Side-chain changes in a nanobody directed at S23 ribosomal protein

The largely helical site on S23 ribosomal protein posed a problem of mixed chemistry. Nonpolar side chains lay among acidic and basic ones, so a binder had to cover greasy surface without stripping water from charged groups and leaving them unpartnered.

Target sequence: MKILRFEDIVSWQKSRYLTREIYMLFRSNRDFGFRDQIQRACVSIMNNIAEGFERKGNKEFKNFLFIAKGSCAEVRSMLYLAFDLNYISQSSLNNELIPMTEEISRLLSGLIKTL

Starting nanobody sequence: QVQLVESGGGLVQPGGSLRLSCAASGFLFRISDMNWVRQPPGKGLEWVSGIDFFKGEKTYADSVEGRFTIIRDNDKKMVYLQMTSLKTEDTAVYYCAKDGNQFVSTDRALQLEISEGQGTQVTVSS

Structure prediction before any mutation:
Amino acid sequence: MKILRFEDIVSWQKSRYLTREIYMLFRSNRDFGFRDQIQRACVSIMNNIAEGFERKGNKEFKNFLFIAKGSCAEVRSMLYLAFDLNYISQSSLNNELIPMTEEISRLLSGLIKTL
Amino acid sequence: QVQLVESGGGLVQPGGSLRLSCAASGFLFRISDMNWVRQPPGKGLEWVSGIDFFKGEKTYADSVEGRFTIIRDNDKKMVYLQMTSLKTEDTAVYYCAKDGNQFVSTDRALQLEISEGQGTQVTVSS
């Protein structure tokens, strides 16, 4: 499989979508520490995929994809807390956000296996 | 469980028009690429059209470009195929499909997840 650009990586594309949704969802949230932390974790998914791609060799790319997967788990962990704090609804958590993080994690694992 | 239910097929004369519909459920439709494939009589499946989830970029097989339009409605979880200038060679069972476990979204997807339903029959005949 030849990847020509990181923009063509599906996990990058879906993490970009998740990141936009998280920024919009927390835009008016006044818990600035929580908001900053979850937003940084989301951006970390995207940026580790892109950085890993731009480095030489599949070994380095794989290492960055593992870091991206870790950041994805951090977002998923924080989403449960966001629900506990009443920052997001149960429907948003269960029907949209958690499934998105799980899909991104599966895509990262699958891409890692191809390297 | 992924469910894709096609409808809107029928019998039409050459040069006619039809609009196919696909109702989707059981997966994250808003972040899935969607496609139409068809199976002509006695032949294998062939890819017809696709639409990506992020920007809505539409792609078409050469044989249908300019005549068919793919449309998605994220709120209703629907995909449509607007067909015009129909030809006898467009006769087929049409299925909608989502991209499966794909890691790179270039060109036409390598693996498609097709509905377990019957598809929708389009017959173009004089």

All structures and binding outcomes described here were computed, and none was measured experimentally. Residues were numbered sequentially along each chain, without an antibody numbering scheme. Each variant was built on and compared with the best design so far, called the reference.

1. In this model, p.Phe53Trp appeared to leave the binder worse at binding the target. Binder Phe53 had rested against target Gln13, Lys14 and Tyr17, whereas the tryptophan variant could not be placed reliably. The larger double ring may have fitted poorly against this stretch of helix, and the starting design remained the reference.

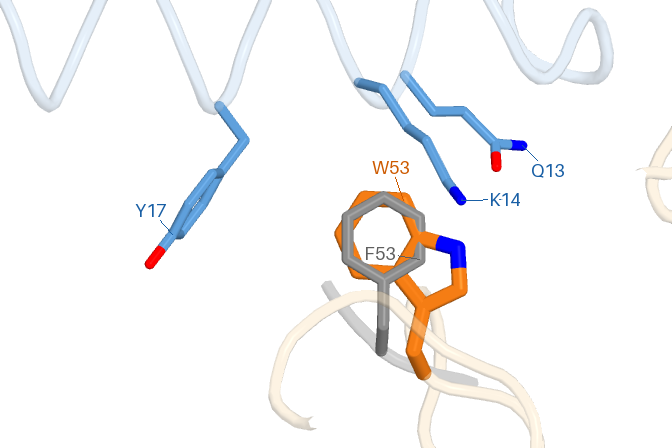
The p.Phe53Trp change is shown with the old side chain in gray, the new one in orange, and target Gln13, Lys14 and Tyr17 in blue. These views use one predicted model apiece and draw its polar contacts as dashes; a bond that most other predictions lack is treated as absent in the text.

2. Computationally, the binder carrying p.Thr106Ile bound unfavorably compared with the reference. Binder Thr106 had lain against target Asp8, and the variant had no dependable binding geometry. A small polar residue plausibly suited that acidic neighbor better than a larger hydrocarbon did. Threonine was kept.

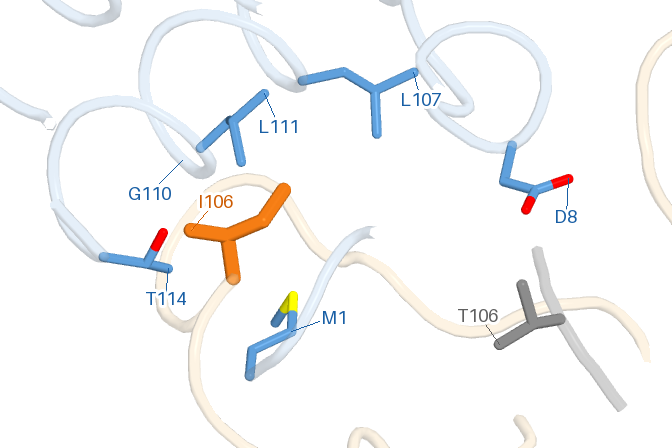
The p.Thr106Ile variant is overlaid on the earlier pose, with target residues including Met1, Asp8 and Leu111.

3. The change p.Gln102Phe was predicted to be a setback. Binder Gln102 had only grazed target Val10 and Leu107, and the variant's placement was uncertain. Such marginal contacts did not explain the loss, and glutamine stayed.

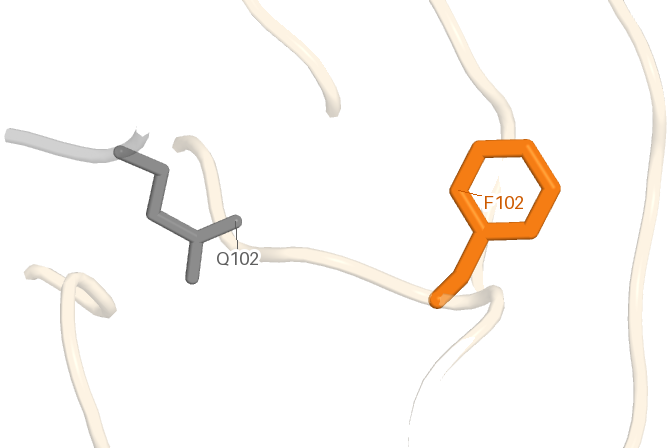
The p.Gln102Phe variant is overlaid on the earlier pose, with no target residue near enough to draw.

4. Relative to the reference, p.Arg30Thr + p.Ser105Gly made the modelled interaction weaker. Binder Arg30 had brushed target Tyr17, while binder Ser105 had hydrogen-bonded to target Gln13 and, backbone to backbone, to target Asp8. No trustworthy complex emerged for the variant. Glycine may have loosened the loop, but the two changes could not be separated, and neither was kept.

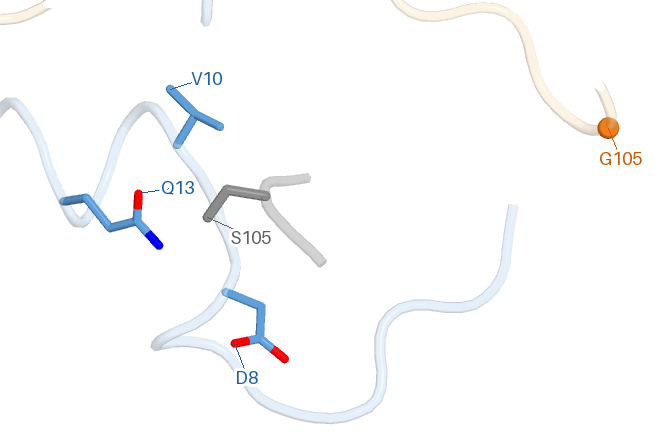
The p.Ser105Gly change is overlaid on the earlier pose beside target Asp8, Val10 and Gln13.

5. In the p.Ser105Lys variant, predicted recognition of the target was better. Lysine preserved the main-chain hydrogen bond with target Asp8, although serine's bond to target Gln13 was lost. A positive charge near the aspartate may have helped, but no salt bridge was seen. This variant became the reference.

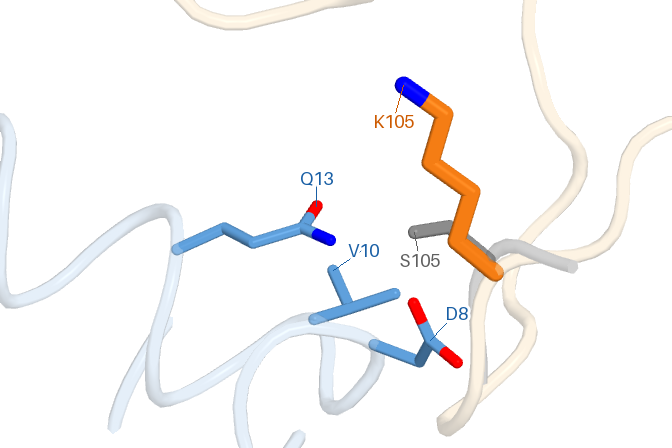
The p.Ser105Lys change is shown with target Asp8, Val10 and Gln13.

6. Following p.Phe103Glu, the binder was expected to bind much less tightly. Binder Phe103 had covered target Leu107, Gly110, Leu111 and Thr114 while its backbone hydrogen-bonded to that of target Val10. The variant found no convincing position, probably because burying a carboxylate on this mostly nonpolar patch was costly. The change was discarded.

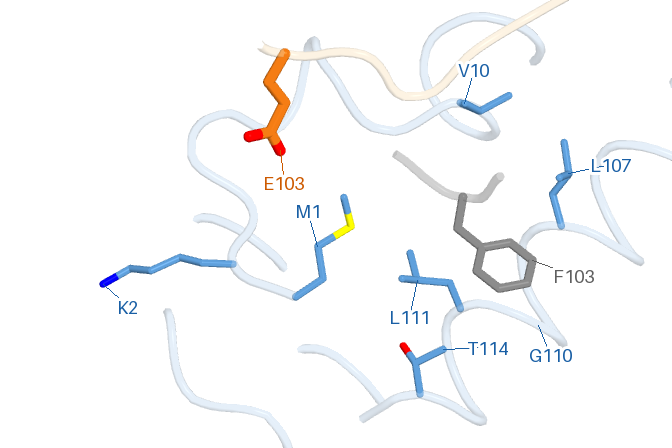
The p.Phe103Glu variant is overlaid on the earlier pose, with target residues including Val10, Leu107, Gly110 and Leu111.

7. In this model, p.Leu28Phe + p.Gln102Phe appeared to leave the binder far worse at binding. Binder Leu28 had touched target Pro99, and binder Gln102 had skirted target Val10 and Leu107, but neither new ring could be located with confidence. Because p.Gln102Phe had already hurt an earlier reference, the loss could not be assigned to position 28 alone. Both changes were dropped.

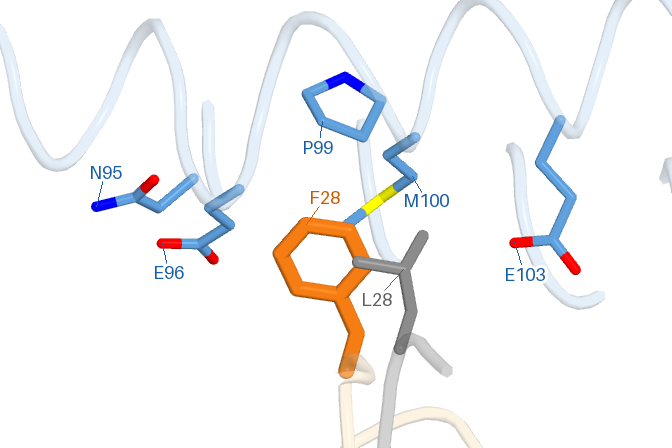
The p.Leu28Phe change is shown with target Asn95, Glu96, Pro99, Met100 and Glu103.

8. Computationally, the binder carrying p.Leu28Arg + p.Phe53Tyr bound very unfavorably compared with the reference. The pair put a charge where leucine had met target Pro99 and added a hydroxyl to the ring that had met target Gln13, Lys14 and Tyr17. Either polar group might have disturbed close packing, but the complex was too uncertain to tell. The reference stood.

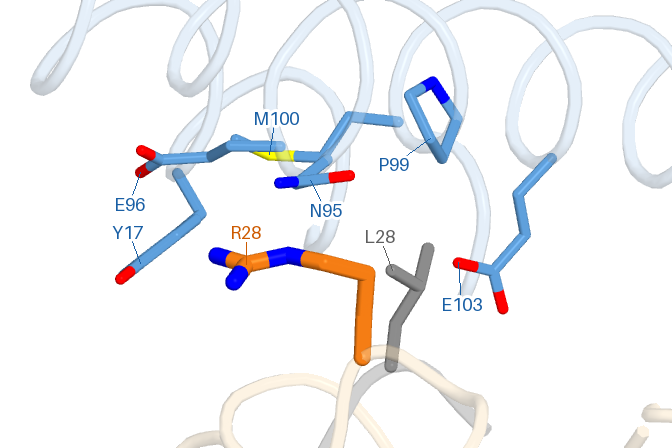
The p.Leu28Arg change is shown with target residues including Glu96, Pro99, Met100 and Glu103.

9. The change p.Phe103Ile was predicted to be a large setback. Phenylalanine's contacts along the target helix from Leu107 to Thr114 gave way to an unresolved binding mode. Hydrophobicity alone was evidently insufficient, and isoleucine's branch next to the backbone may have been the obstacle. The change was not retained.

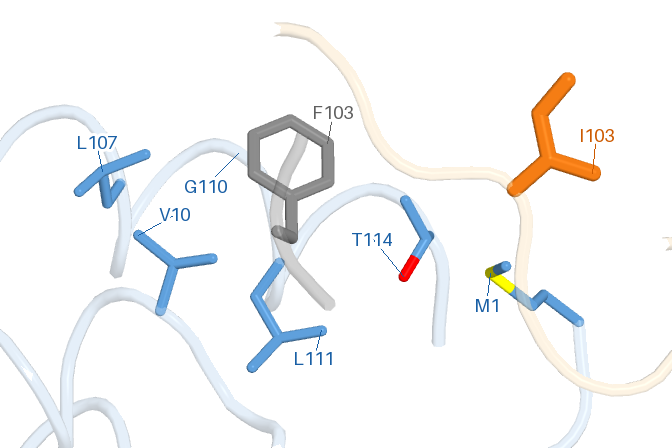
The p.Phe103Ile variant is overlaid on the earlier pose, with target residues including Val10, Leu107, Leu111 and Thr114.

10. Relative to the reference, p.Ile31Met + p.Lys58Thr made the modelled interaction stronger. Binder Met31 kept isoleucine's backbone hydrogen bond to target Lys14 and its packing against target Lys14, Tyr17 and Met100, and it also reached target Glu103. Binder position 58 made no lasting contact before or after. The longer, flexible methionine offered the more visible explanation, although its contribution was not isolated. Both changes entered the reference.

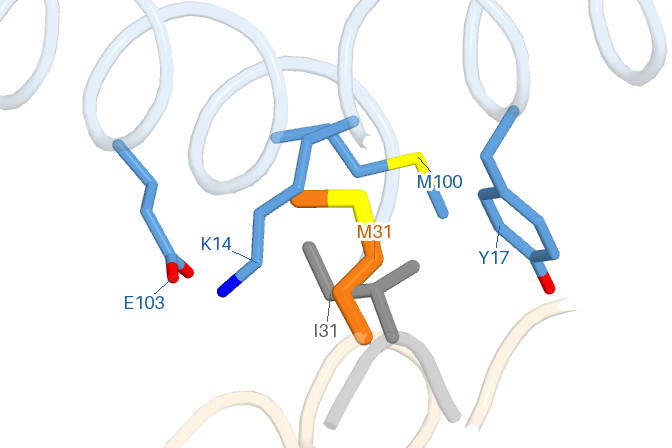
The p.Ile31Met change is shown with target Lys14, Tyr17, Met100 and Glu103.

11. In the p.Phe53Thr variant, predicted recognition was much poorer. No reliable arrangement replaced the ring's contacts with target Gln13, Lys14 and Tyr17, a surface that threonine was probably too small to span. Together with the tryptophan result, this suggested a narrow preference for size and shape. Phenylalanine stayed.

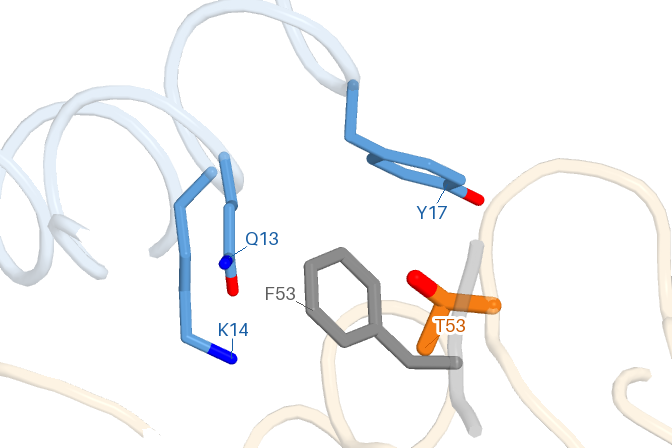
The p.Phe53Thr change is shown with target Gln13, Lys14 and Tyr17.

12. Following p.Phe103Lys, the binder was expected to bind far less tightly. In the current reference, binder Phe103 touched target Met1 as well as Leu107, Gly110, Leu111 and Thr114, whereas the lysine variant had no well-defined placement. Both signs of charge had now fared badly, consistent with a patch that preferred hydrocarbon. The reference was unchanged.

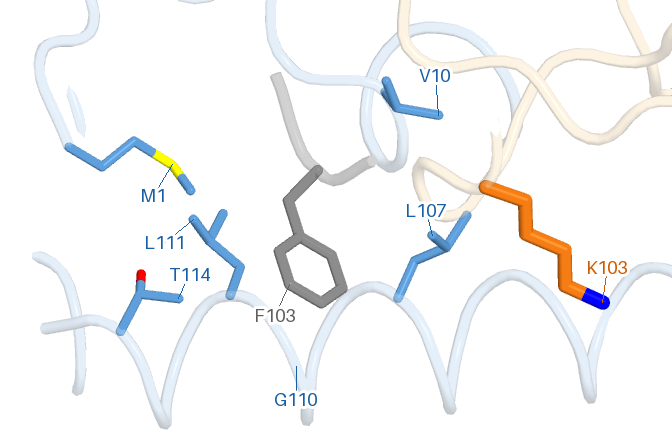
The p.Phe103Lys variant is overlaid on the earlier pose, with target residues including Met1, Leu107, Gly110 and Leu111.

13. In this model, p.Leu28Val + p.Phe103Leu appeared to leave the binder better at binding. Binder Val28 held target Pro99 but gave up Met100. Binder Leu103 kept target Met1, Leu107 and Gly110 and the backbone bond with Val10, while releasing Leu111 and Thr114. Elsewhere, binder Thr106 regained contact with target Asp8, and binder Lys55 no longer sat near the like charge of target Arg16. The smaller side chains may have let the binder settle more comfortably, though neither could be credited alone. Both were carried forward.

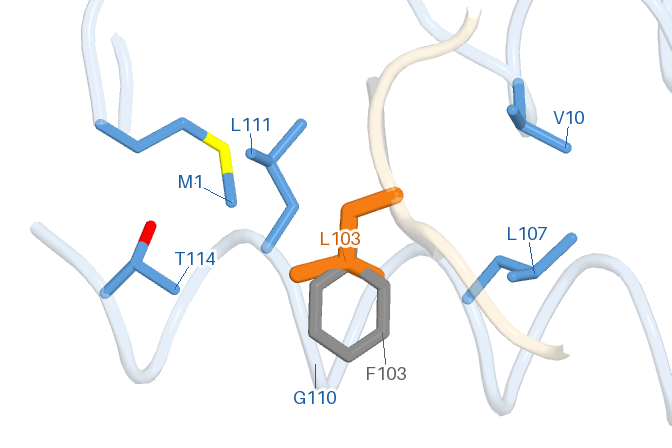
The p.Phe103Leu change is shown with target Met1, Val10, Leu107, Gly110, Leu111 and Thr114.

14. By prediction, p.Val104Ile was likely a wash. Both side chains lay against target Ile3 and Asp8, and isoleucine exchanged target Met1 for target Ile9. One nonpolar contact apparently offset the other, so valine remained in the reference.

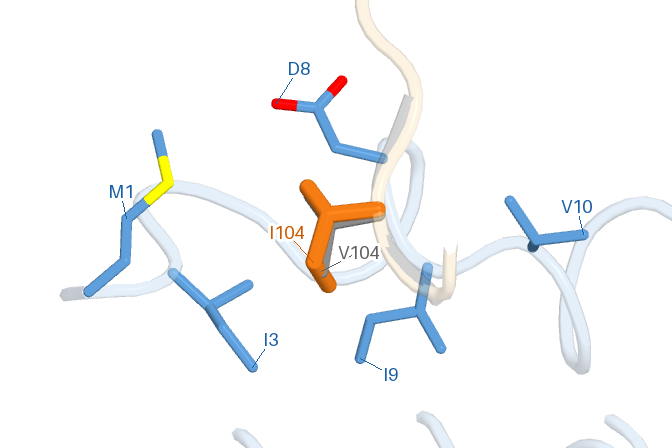
The p.Val104Ile change is shown with target Met1, Ile3, Asp8, Ile9 and Val10.

15. Relative to the reference, p.Lys55Asn made the computed interaction stronger. Binder Lys55 had lacked a steady partner, whereas asparagine hydrogen-bonded to target Arg20. A neutral amide able to accept a hydrogen bond plausibly suited this basic surface better than another positive charge. This variant became the reference.

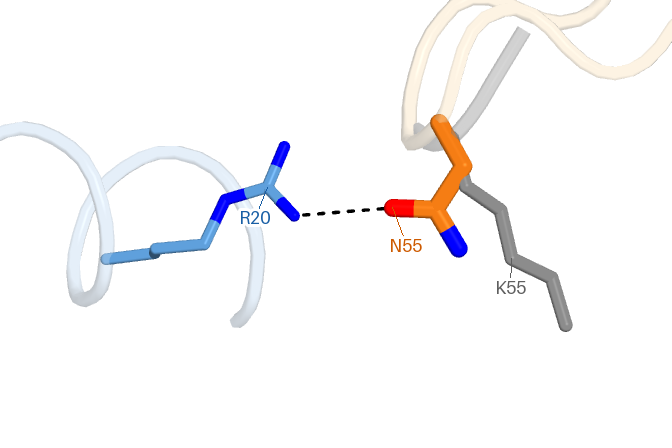
The p.Lys55Asn change is shown with target Arg20.

16. In the p.Met31Phe variant, predicted recognition was intact, at about the level of the reference. The ring kept methionine's contacts and added target Ile104, while binder Val28 reached target Glu96. Binder Asp99 gained a salt bridge with target Lys14 but also approached the negative charge of target Glu103. The gains and the repulsion may have cancelled, and methionine was retained.

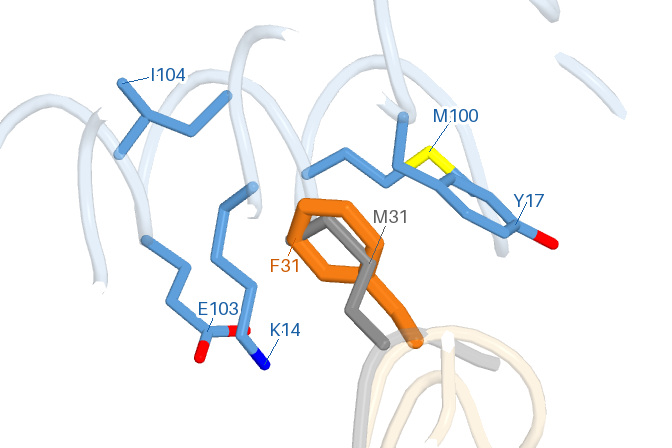
The p.Met31Phe change is shown with target Lys14, Tyr17, Met100, Glu103 and Ile104.

17. Following p.Phe54Trp + p.Lys105Tyr, the binder was expected to bind much less tightly. Binder Trp54 still lay against target Arg16, Tyr17 and Arg20 but lost the backbone hydrogen bond to Arg20. Binder Tyr105 gave up lysine's backbone bonds to target Asp8 and Gln13 and met target Phe61 and Leu115 instead. The binder shifted, and its Leu103 lost target Met1, Val10 and Leu107. Binder Ser32 now hydrogen-bonded to target Lys14, while binder Lys98 formed a salt bridge with target Glu103 but neared that same positive Lys14. These contacts apparently could not make up for the displaced loop. Neither change was tested alone or kept.

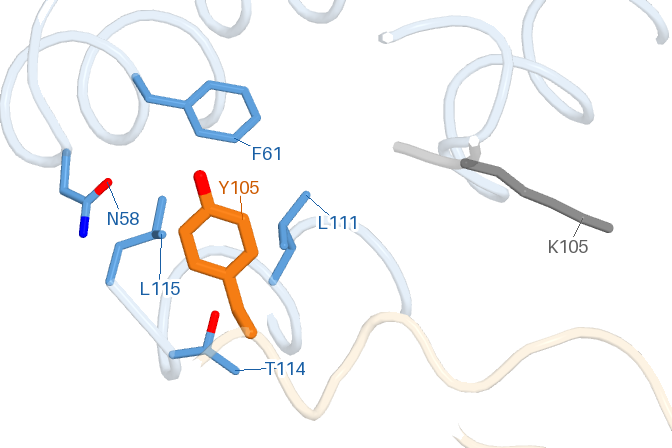
The p.Lys105Tyr change is shown with the old binder overlaid on the new pose, beside target Asn58, Phe61, Leu111, Thr114 and Leu115.

18. In the p.Arg30Tyr + p.Phe54Tyr variant, the binder was expected to hold the target less tightly. Binder Tyr30 touched target Tyr17, Glu96 and Met100 but lacked the salt bridges that arginine had made with target Glu21 and Glu96. Binder Tyr54 kept phenylalanine's contacts and added a hydrogen bond to target Arg16. The lost charge pairs probably outweighed that addition, although the paired changes left this unproven. Neither was adopted.

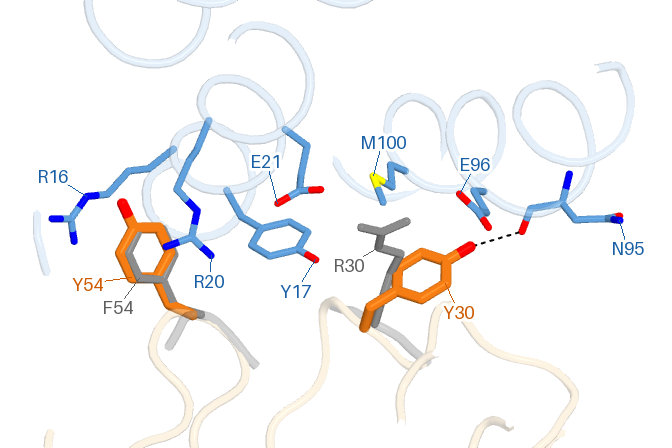
The p.Arg30Tyr + p.Phe54Tyr changes are shown with target residues including Arg16, Tyr17, Arg20, Glu21, Glu96 and Met100.

The best design overall was variant 15, which carried p.Leu28Val + p.Ile31Met + p.Lys55Asn + p.Lys58Thr + p.Phe103Leu + p.Ser105Lys. It was predicted to bind far better than the starting nanobody, and its interface was modelled with confidence.

Final sequence: QVQLVESGGGLVQPGGSLRLSCAASGFVFRMSDMNWVRQPPGKGLEWVSGIDFFNGETTYADSVEGRFTIIRDNDKKMVYLQMTSLKTEDTAVYYCAKDGNQLVKTDRALQLEISEGQGTQVTVSS

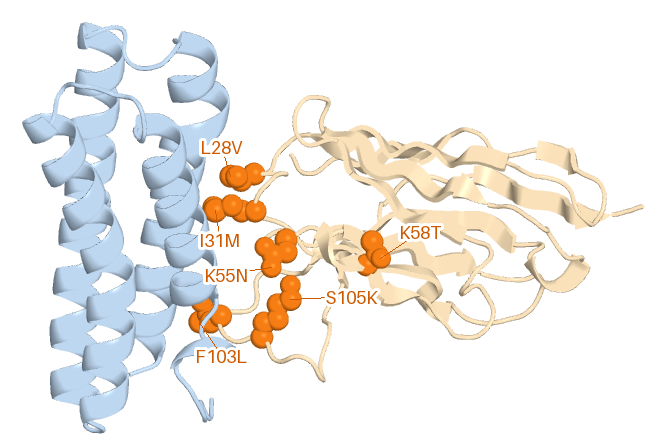
The whole final complex is shown with the target in pale blue, the binder in pale orange, and the side chains that differ from the start as orange spheres.

The predictions favored a binder that held two neighboring regions. Around target Tyr17, they favored phenylalanine at binder positions 53 and 54, with methionine or phenylalanine at 31 reaching toward target Met100 and Glu103. At the edges of this packing, binder Arg30 paired with target Glu21 and Glu96, neutral binder Asn55 bonded to target Arg20, and a modest aliphatic residue at binder position 28 met target Pro99.

In the other region, the favored binder loop paired its backbone with target Asp8 and Val10. It carried leucine at 103 against target Leu107 and Gly110, valine or isoleucine at 104, lysine at 105 and threonine at 106. The predictions disfavored charge or isoleucine at binder position 103, tryptophan or threonine at 53, phenylalanine at 102 and isoleucine at 106. Less certainly, since the evidence came from paired changes, they also disfavored bulky residues at 28, removal of the charge at 30, and changes that cost the loop its backbone hydrogen bonds.